Antibody mutations against a Micromonospora acyl carrier protein

The target was an acyl carrier protein from an unclassified Micromonospora: MRMTITEEVQQQIAAVCEVGLEEIDLAARLSDLPHMDSLRFVELVAWARDRWQIDLRWNTLLDVQTGHAFVDLIEAARGRDLPEQRPHPSPDLRPGL

The starting antibody Fv, with each chain numbered sequentially, was: VH: QVQLQESGAEVMKPGASVKISCKATGYSITDVVIEWMKQRPGGGLEYIGEIYQLYPSIYYNEKFKGKATFTADTSSNTAYMQLSSLTSEDSAVYYCARYDRSGSYWGQGTTLTVSS VL: DIELTQSPATLSVTPGDSVSLSCRASQSIRNFLHWYQQKSHEPPRLLIKYATQSLSGIPSRFSGSGSGTDFTLSINSVETEDFGMYFCGQPYGSTYTFGGGTKLEIK

Modelled complex:
Amino acid sequence: MRMTITEEVQQQIAAVCEVGLEEIDLAARLSDLPHMDSLRFVELVAWARDRWQIDLRWNTLLDVQTGHAFVDLIEAARGRDLPEQRPHPSPDLRPGL
Amino acid sequence: QVQLQESGAEVMKPGASVKISCKATGYSITDVVIEWMKQRPGGGLEYIGEIYQLYPSIYYNEKFKGKATFTADTSSNTAYMQLSSLTSEDSAVYYCARYDRSGSYWGQGTTLTVSS
Amino acid sequence: DIELTQSPATLSVTPGDSVSLSCRASQSIRNFLHWYQQKSHEPPRLLIKYATQSLSGIPSRFSGSGSGTDFTLSINSVETEDFGMYFCGQPYGSTYTFGGGTKLEIK
Repeated sequence: MRMTITEEVQQQIAAVCEVGLEEIDLAARLSDLPHMDSLRFVELVAWARDRWQIDLRWNTLLDVQTGHAFVDLIEAARGRDLPEQRPHPSPDLRPGL
Repeated sequence: QVQLQESGAEVMKPGASVKISCKATGYSITDVVIEWMKQRPGGGLEYIGEIYQLYPSIYYNEKFKGKATFTADTSSNTAYMQLSSLTSEDSAVYYCARYDRSGSYWGQGTTLTVSS
Repeated sequence: DIELTQSPATLSVTPGDSVSLSCRASQSIRNFLHWYQQKSHEPPRLLIKYATQSLSGIPSRFSGSGSGTDFTLSINSVETEDFGMYFCGQPYGSTYTFGGGTKLEIK
């Protein structure tokens, strides 16, 4: 039995924010989720790029306000034929913010 | 108000390289995505790619890999695009643009002419 | 690559007319379509993002509709400052692509 993209994203947000799954409401603004910040969002993006081997460009990521919107971007990126080669991963983005 | 100012028009010979600058005023380039576009005579637009300096992330359209190279200098608040091994197919107007949640704001464009 | 086909290529109208500009995608792009205006000797300006979302400061006479493959930019009561080129662009595919444009010109 395969988890949905929505279920995987919800689990990963909970993991990145270090809270229980039940504390994550995908309809809420990402900035309102417990402990969510820009570093954690960057980690979430890096995870999604690697999990599905997809290009998530920052010009679309900056429009993401909810977990559901993030799922929509992933589904859109997966709706294309995936390339045979993986995109180059971004550098580690753990900034000294 | 919030502006992107590009470097002036360039006339280049085939085989040369050119570096187009894109200076931001009113905000830090580390806070935004800087996009690069090409517009050929006749109006056709092509997306070259983007750079987000804060989480250093660079994306190139496959068509422009090896042709375009993006850099940025936070001390001068300026993004750069270098185009290498120029041919007549590179003759176009080149735009930089800022993208954030409020919209997309374009520089005035840099006209590049490549002729022998 | 996802192809965007804009029609008509040229639309000649009198100020006050209402018009619709078409953008058709070669495959479904859901709502991932932006509309841009480019006046003579100016860079493009983003009017509408994600098919229907008007940007702050864009006149209310501009509206977008559609999803999937068929998209429309509507201009209710064209004003003289609206003449110029209109492009659609899509960030959905592996690369961002643009339509060929529609020229809105005075009749």

All the structures and binding effects that follow were predicted by computation, and none was measured.

1. With heavy Tyr52Trp, Tyr55Asp and Tyr99Thr, the first candidate was predicted to associate far less readily than the incumbent, our starting design. Heavy Tyr52 and Tyr55 in CDR-H2 had lain against target Trp58, with Tyr55 also reaching target Ser38 and Val42. Heavy Tyr99 in CDR-H3 had hydrogen-bonded to target Asp63. No reliable pose emerged, and the three effects could not be separated.

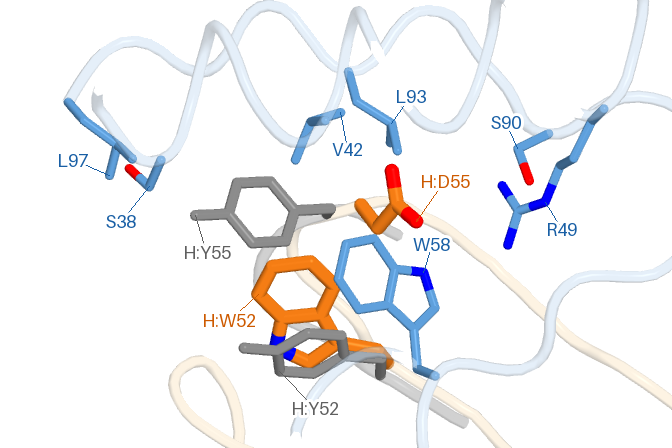
Heavy Tyr55Asp and Tyr52Trp are laid onto the earlier pose near target Ser38, Val42 and Trp58, with old side chains gray, new ones orange and target residues blue. Dashes in these pictures mark polar contacts in a single prediction; some don't hold up in repeat predictions, and the text doesn't count them.

2. Light Arg30Tyr presumably made the binder far inferior to the incumbent. This CDR-L1 arginine had formed salt bridges with Asp72 and Glu75 on a target helix. The variant could not be placed with confidence, so in this setting the pose may have relied on that charge pairing.

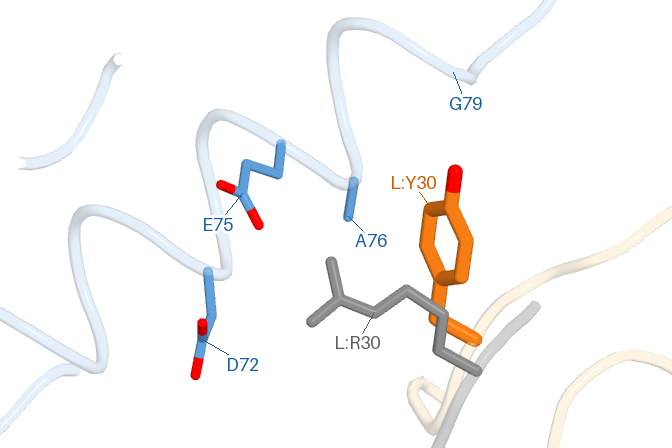
Light Arg30Tyr is shown near target Asp72, Glu75 and Ala76.

3. The light Tyr92Gly candidate was probably a much stronger binder than the incumbent. The CDR-L3 tyrosine had rested on target Ala76 and hydrogen-bonded to its backbone. Glycine instead made a backbone-to-backbone hydrogen bond with target Ala77, and the pose shifted, giving heavy Val33 and Glu50 new contacts with target Asn59. Removing the ring perhaps let the loop settle closer. This became the incumbent.

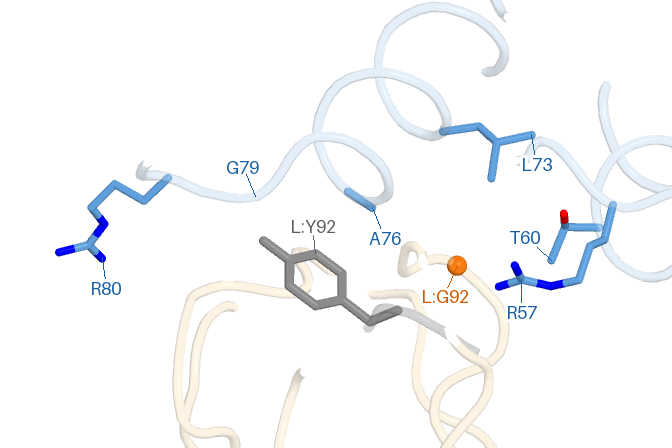
Light Tyr92Gly is shown near target Arg57, Leu73 and Ala76.

4. The computed verdict on light Gly93Asp was sharply reduced binding. Position 93 kept its backbone hydrogen bond to target Arg57, but neighbouring light Ser94 lost its own, and heavy Tyr47 lost one to target Asn59. The side chain may have disturbed the loop in this setting, although contacts gained elsewhere left the size of the drop unexplained.

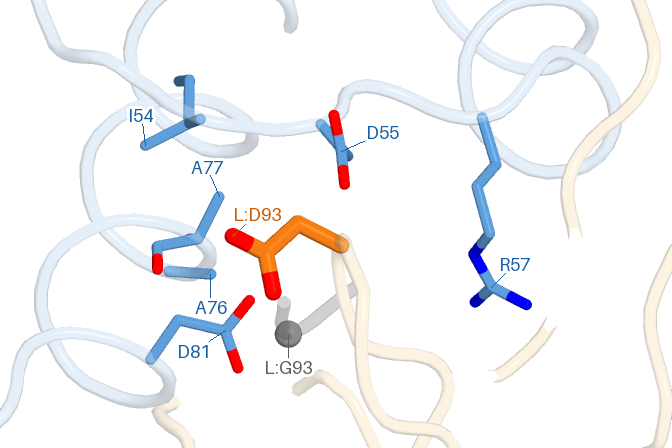
Light Gly93Asp is shown near target Asp55, Arg57 and Ala77.

5. Together, light Arg30Tyr, Phe32His and Gly93Tyr were predicted to be highly detrimental. Light Arg30 had paired with target Asp72, light Phe32 had covered target Asp72, Leu73 and Ala76, and the light Gly93 backbone had bonded to target Arg57. With all three altered, no dependable pose remained.

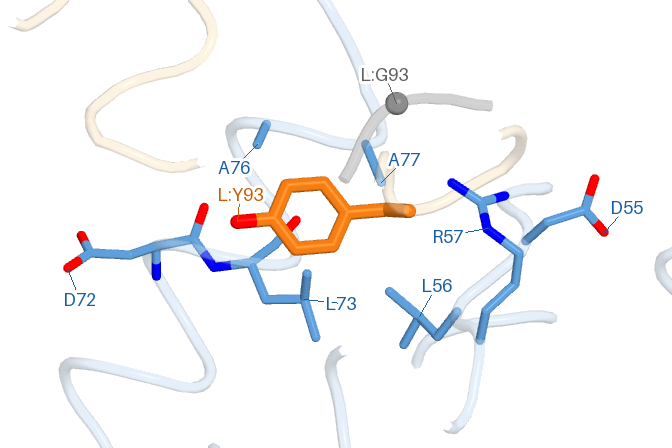
Light Gly93Tyr is laid onto the earlier pose near target Asp55, Arg57 and Ala76.

6. Carrying heavy Tyr59Ile with light Arg30Tyr and Pro91Val, the next candidate was expected to associate more readily than the incumbent. Light Tyr30 lay against target Asp72 and hydrogen-bonded to target Glu75. The backbone bond from light position 91 moved from target Arg57 to Thr60. Heavy Ile59 kept contact with target Asp55 but left Arg57, which gained salt bridges to heavy Glu35 and Glu50. That charge pairing plausibly helped, and all three mutations were carried forward.

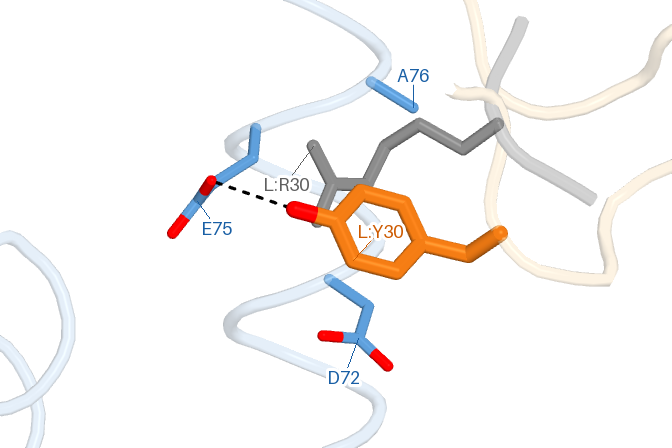
Light Arg30Tyr is shown beside target Asp72, Glu75 and Ala76.

7. Heavy Tyr55His presumably left the binder about on par with the incumbent. By now the tyrosine only grazed target Val42, whereas histidine sat against both target Val42 and Trp58. The smaller ring seemed tolerated, but the added contact brought no clear advantage, and tyrosine stayed.

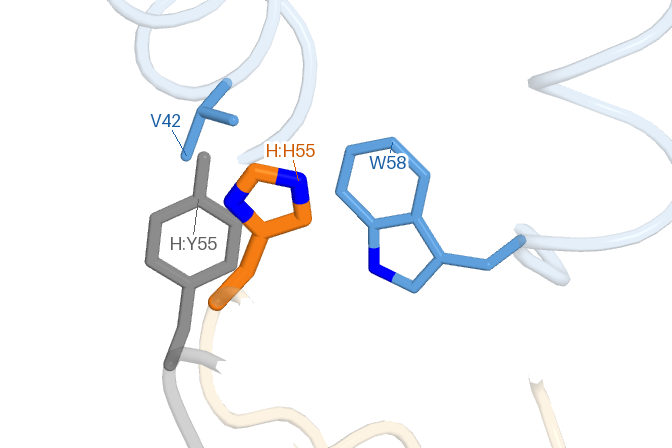
Heavy Tyr55His is shown near target Val42 and Trp58, with the old binder laid onto the new pose.

8. Versus the incumbent, heavy Ser57Lys probably gave a much weaker binder. The CDR-H2 serine had brushed target Trp58, while lysine just reached target Arg49. The pose shifted, and heavy Ile59 and light Ser94 lost their contacts with target Asp55. A long, positive side chain near an arginine may have been unwelcome.

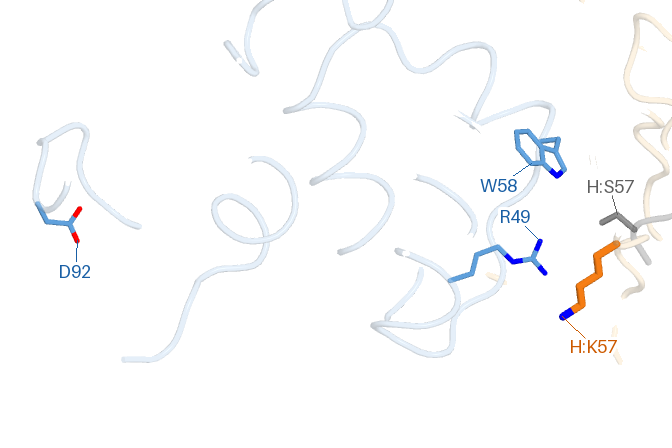
Heavy Ser57Lys is shown near target Arg49 and Trp58.

9. For heavy Tyr52Gln, Tyr55Trp and Arg101Leu, the modelled verdict was greatly reduced binding. Heavy Gln52 still met target Trp58, heavy Trp55 covered target Val42 and Trp58, and heavy position 101 remained marginal. Across the interface, light Gly92 and Ser94 lost hydrogen bonds to the target Ala77 backbone. The local contacts did little to explain the result.

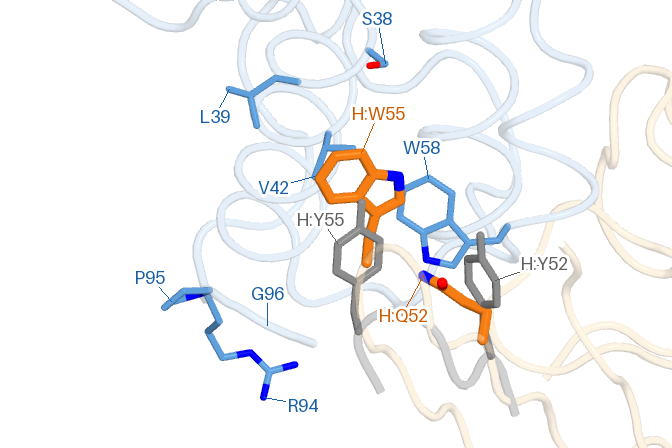
Heavy Tyr55Trp and Tyr52Gln are shown near target Ser38, Val42 and Trp58.

10. Heavy Tyr55Asn with light Tyr30Leu and Tyr96Asn was predicted to be strongly detrimental. Heavy Asn55 gained a hydrogen bond to target Trp58, and light Asn96 gained one to target Arg57. Light Leu30, however, no longer reached target Glu75, and in the shifted pose light Phe32 and Val91 let go of target Thr60. Those losses may have outweighed the new bonds.

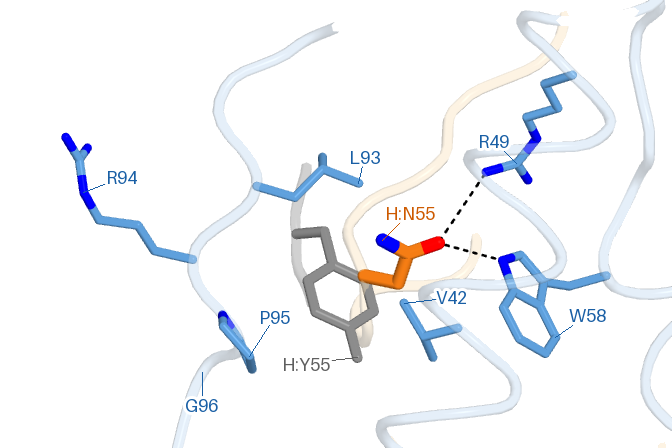
Heavy Tyr55Asn is shown near target Val42, Arg49 and Trp58.

11. The candidate with heavy Asp31Asn and light Phe32Val and Val91Ile was predicted to associate far less readily than the incumbent. Heavy Asp31 had made no lasting contact, but light Phe32 had spanned target Thr60, Asp72, Leu73 and Ala76, and the light Val91 backbone had bonded to target Thr60. No credible pose was found. Losing the broad ring was a plausible cause, though never tested alone.

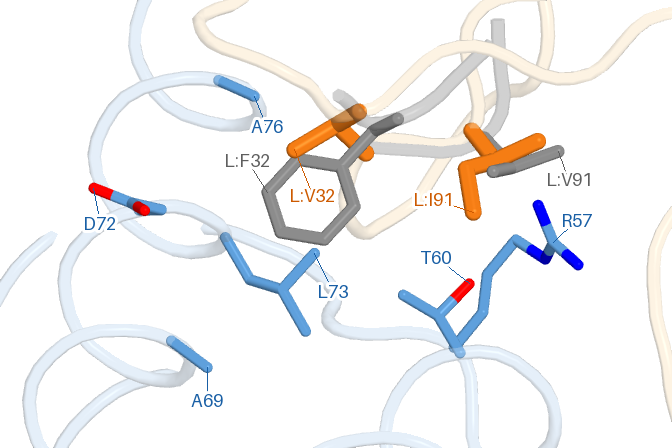
Light Phe32Val and Val91Ile are shown near target Thr60, Leu73 and Ala76.

12. Heavy Asp31Leu with light Tyr50Glu and Val91Leu presumably made the binder much inferior to the incumbent. Light Tyr50 in CDR-L2 had leaned on target Asp63 and hydrogen-bonded to it. Glutamate there could have set acid against acid, but the pose was uncertain, and the larger side chain at light position 91 might also have mattered.

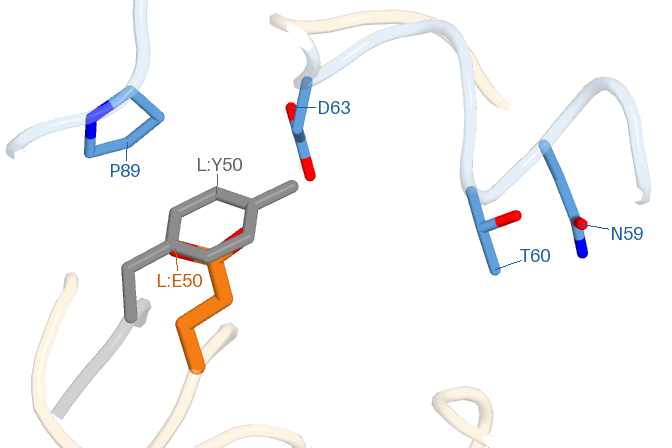
Light Tyr50Glu is shown near target Asn59, Thr60 and Asp63.

13. With heavy Tyr55Gln and Ile59Ala and light Tyr96Trp, the candidate was probably a far weaker binder. Heavy Gln55 touched target Val42 and Trp58, heavy Ala59 traded target Asp55 for Arg57, and light Trp96 traded target Arg57 for Asn59. The pose moved, and the salt bridges from heavy Glu35 and Glu50 to target Arg57 both broke, a likely source of the loss.

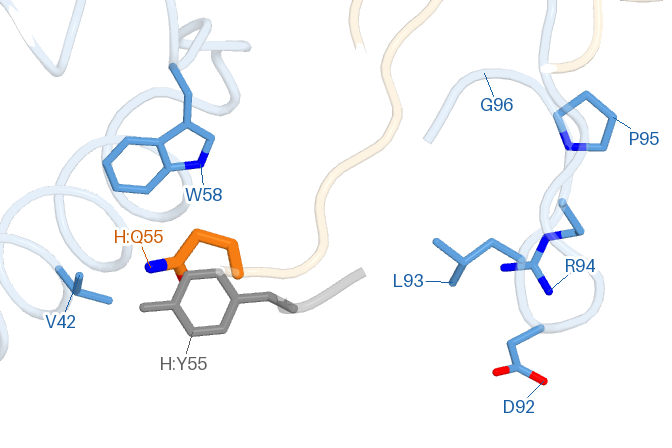
Heavy Tyr55Gln is shown near target Val42 and Trp58.

14. The predicted verdict on heavy Tyr55Ile with light Val91Leu and Gly92Tyr was severely reduced binding. Heavy Tyr55 had made little contact, while the two light residues had anchored CDR-L3 to target Thr60 and Ala77 through their backbones. No trustworthy pose resulted. Restoring the tyrosine whose removal had helped in candidate 3 probably contributed.

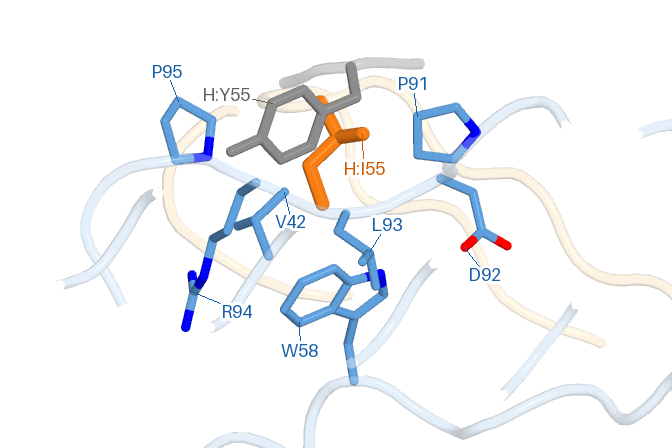
Heavy Tyr55Ile is laid onto the earlier pose near target Val42 and Trp58.

15. Heavy Val33Met, Tyr55Pro and Arg101Gly were predicted to be very detrimental as a set. Heavy Met33 in CDR-H1 kept the valine's contacts with target Trp58 and Asn59, heavy Pro55 met target Trp58, and heavy Gly101 hardly engaged. Light Ser94 lost a hydrogen bond to the target Asp55 backbone, but so modest a change did not account for the drop.

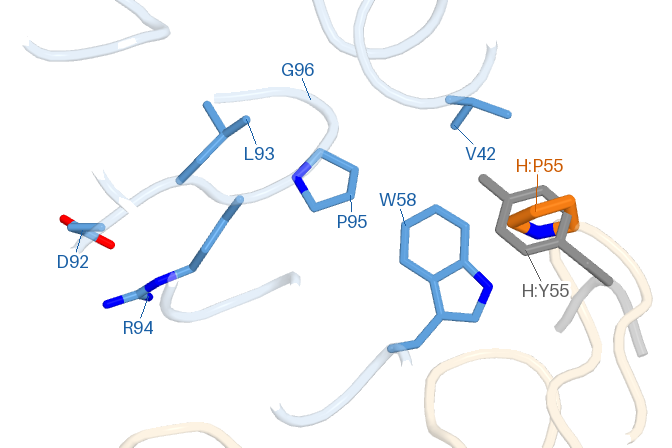
Heavy Tyr55Pro is shown near target Val42 and Trp58.

16. The light Tyr30Arg candidate was expected to associate less readily than the incumbent. Arginine restored the salt bridges to target Asp72 and Glu75, yet light Gly92 lost its bond to target Ala77, and heavy Tyr99 lost its bond to target Asp63. Set beside candidate 2, this suggested that the preferred residue here depended on the surrounding mutations. Tyrosine stayed.

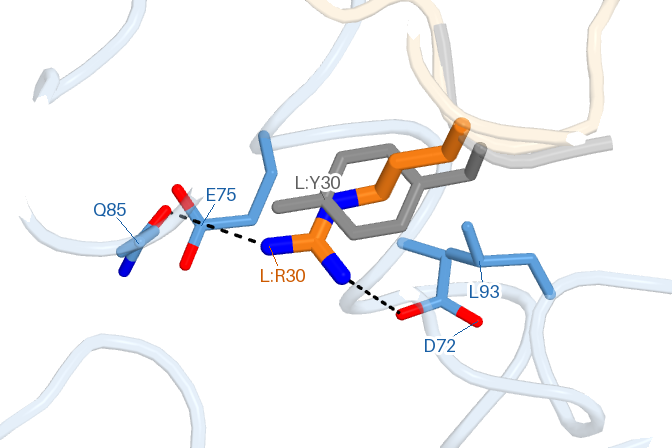
Light Tyr30Arg is shown near target Asp72 and Glu75, with the old binder laid onto the new pose.

17. Heavy Ser57Thr with light Gly93Asp and Tyr96Ser presumably made the binder superior to the incumbent. Heavy Thr57 turned a glancing contact with target Trp58 into packing and a hydrogen bond. Light Asp93 settled against target Leu56 and Ala77, and light Ser96 hydrogen-bonded to target Arg57, on which tyrosine had only leaned. Light Tyr30 and heavy Tyr99 each lost a hydrogen bond, while light Lys49 gained a salt bridge to target Asp63. The altered CDR-L3 may have accommodated the aspartate better than in candidate 4, though no mutation could be credited alone. All three were kept.

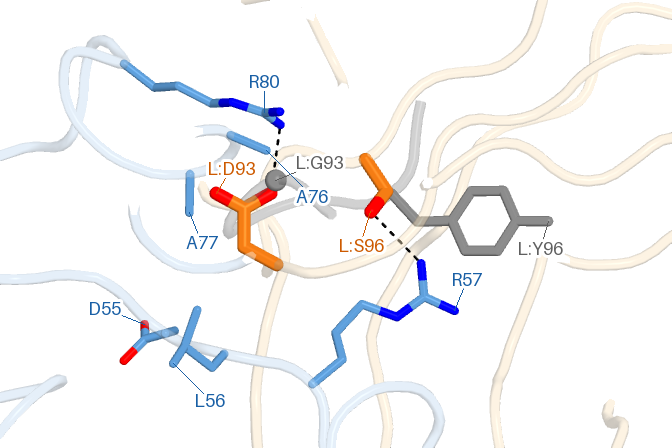
Light Gly93Asp and Tyr96Ser are shown near target Leu56, Arg57 and Ala77.

18. Versus the incumbent, light Asp93Phe probably gave a much weaker binder. The ring lay on target Ala76 and Ala77 and no longer touched Leu56, and light Ser94 lost its backbone-to-backbone bond with target Asp55. Bulk may have pushed CDR-L3 off this target loop, so aspartate stayed.

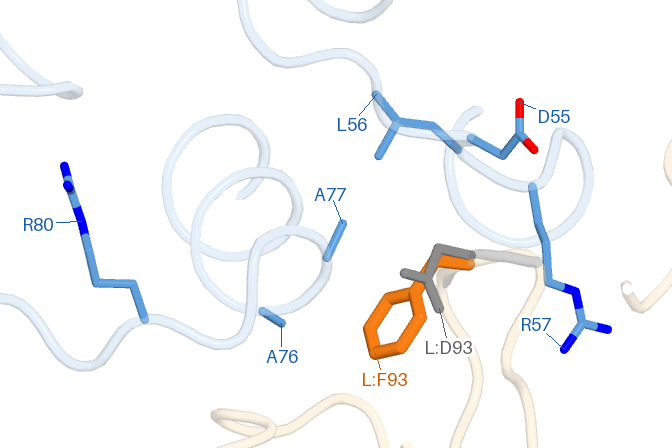
Light Asp93Phe is shown near target Asp55, Leu56, Ala76 and Ala77.

The best design overall was candidate 17, predicted to bind far better than the start and in a confident pose. It carried heavy Ser57Thr and Tyr59Ile, and light Arg30Tyr, Pro91Val, Tyr92Gly, Gly93Asp and Tyr96Ser: VH: QVQLQESGAEVMKPGASVKISCKATGYSITDVVIEWMKQRPGGGLEYIGEIYQLYPTIIYNEKFKGKATFTADTSSNTAYMQLSSLTSEDSAVYYCARYDRSGSYWGQGTTLTVSS VL: DIELTQSPATLSVTPGDSVSLSCRASQSIYNFLHWYQQKSHEPPRLLIKYATQSLSGIPSRFSGSGSGTDFTLSINSVETEDFGMYFCGQVGDSTSTFGGGTKLEIK

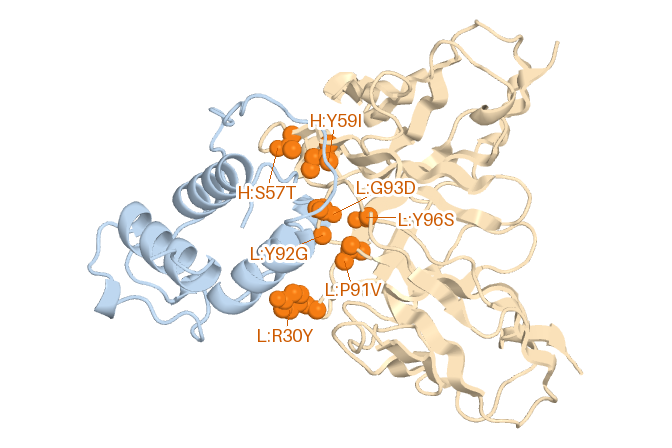
The whole final complex is shown with the target pale blue, the binder pale orange and the side chains that differ from the start as orange spheres.

So what did this target want? The predictions favored a close grip on its stretch from Asp55 to Thr60. Target Arg57 took acidic partners, heavy Glu35 and Glu50, and a small polar one, light Ser96. Target Trp58 was surrounded by heavy Val33, the rings of heavy Tyr52 and Tyr55, and the compact heavy Thr57. CDR-L3 held on largely through its backbone, with glycine at light position 92 the clearest single gain.

On the target's helices, the predictions favored aromatic light Tyr30 and Phe32 over the face from Asp72 to Ala76, and a hydrogen-bond donor and a positive charge, light Tyr50 and Lys49, at Asp63. They argued against large rings at light positions 92 and 93, lysine at heavy position 57 and, less directly, an acid facing target Asp63 or any disruption of the salt bridges to target Arg57. Light Tyr30 and Asp93 were favored only in combination with other mutations, so neither should be transplanted alone.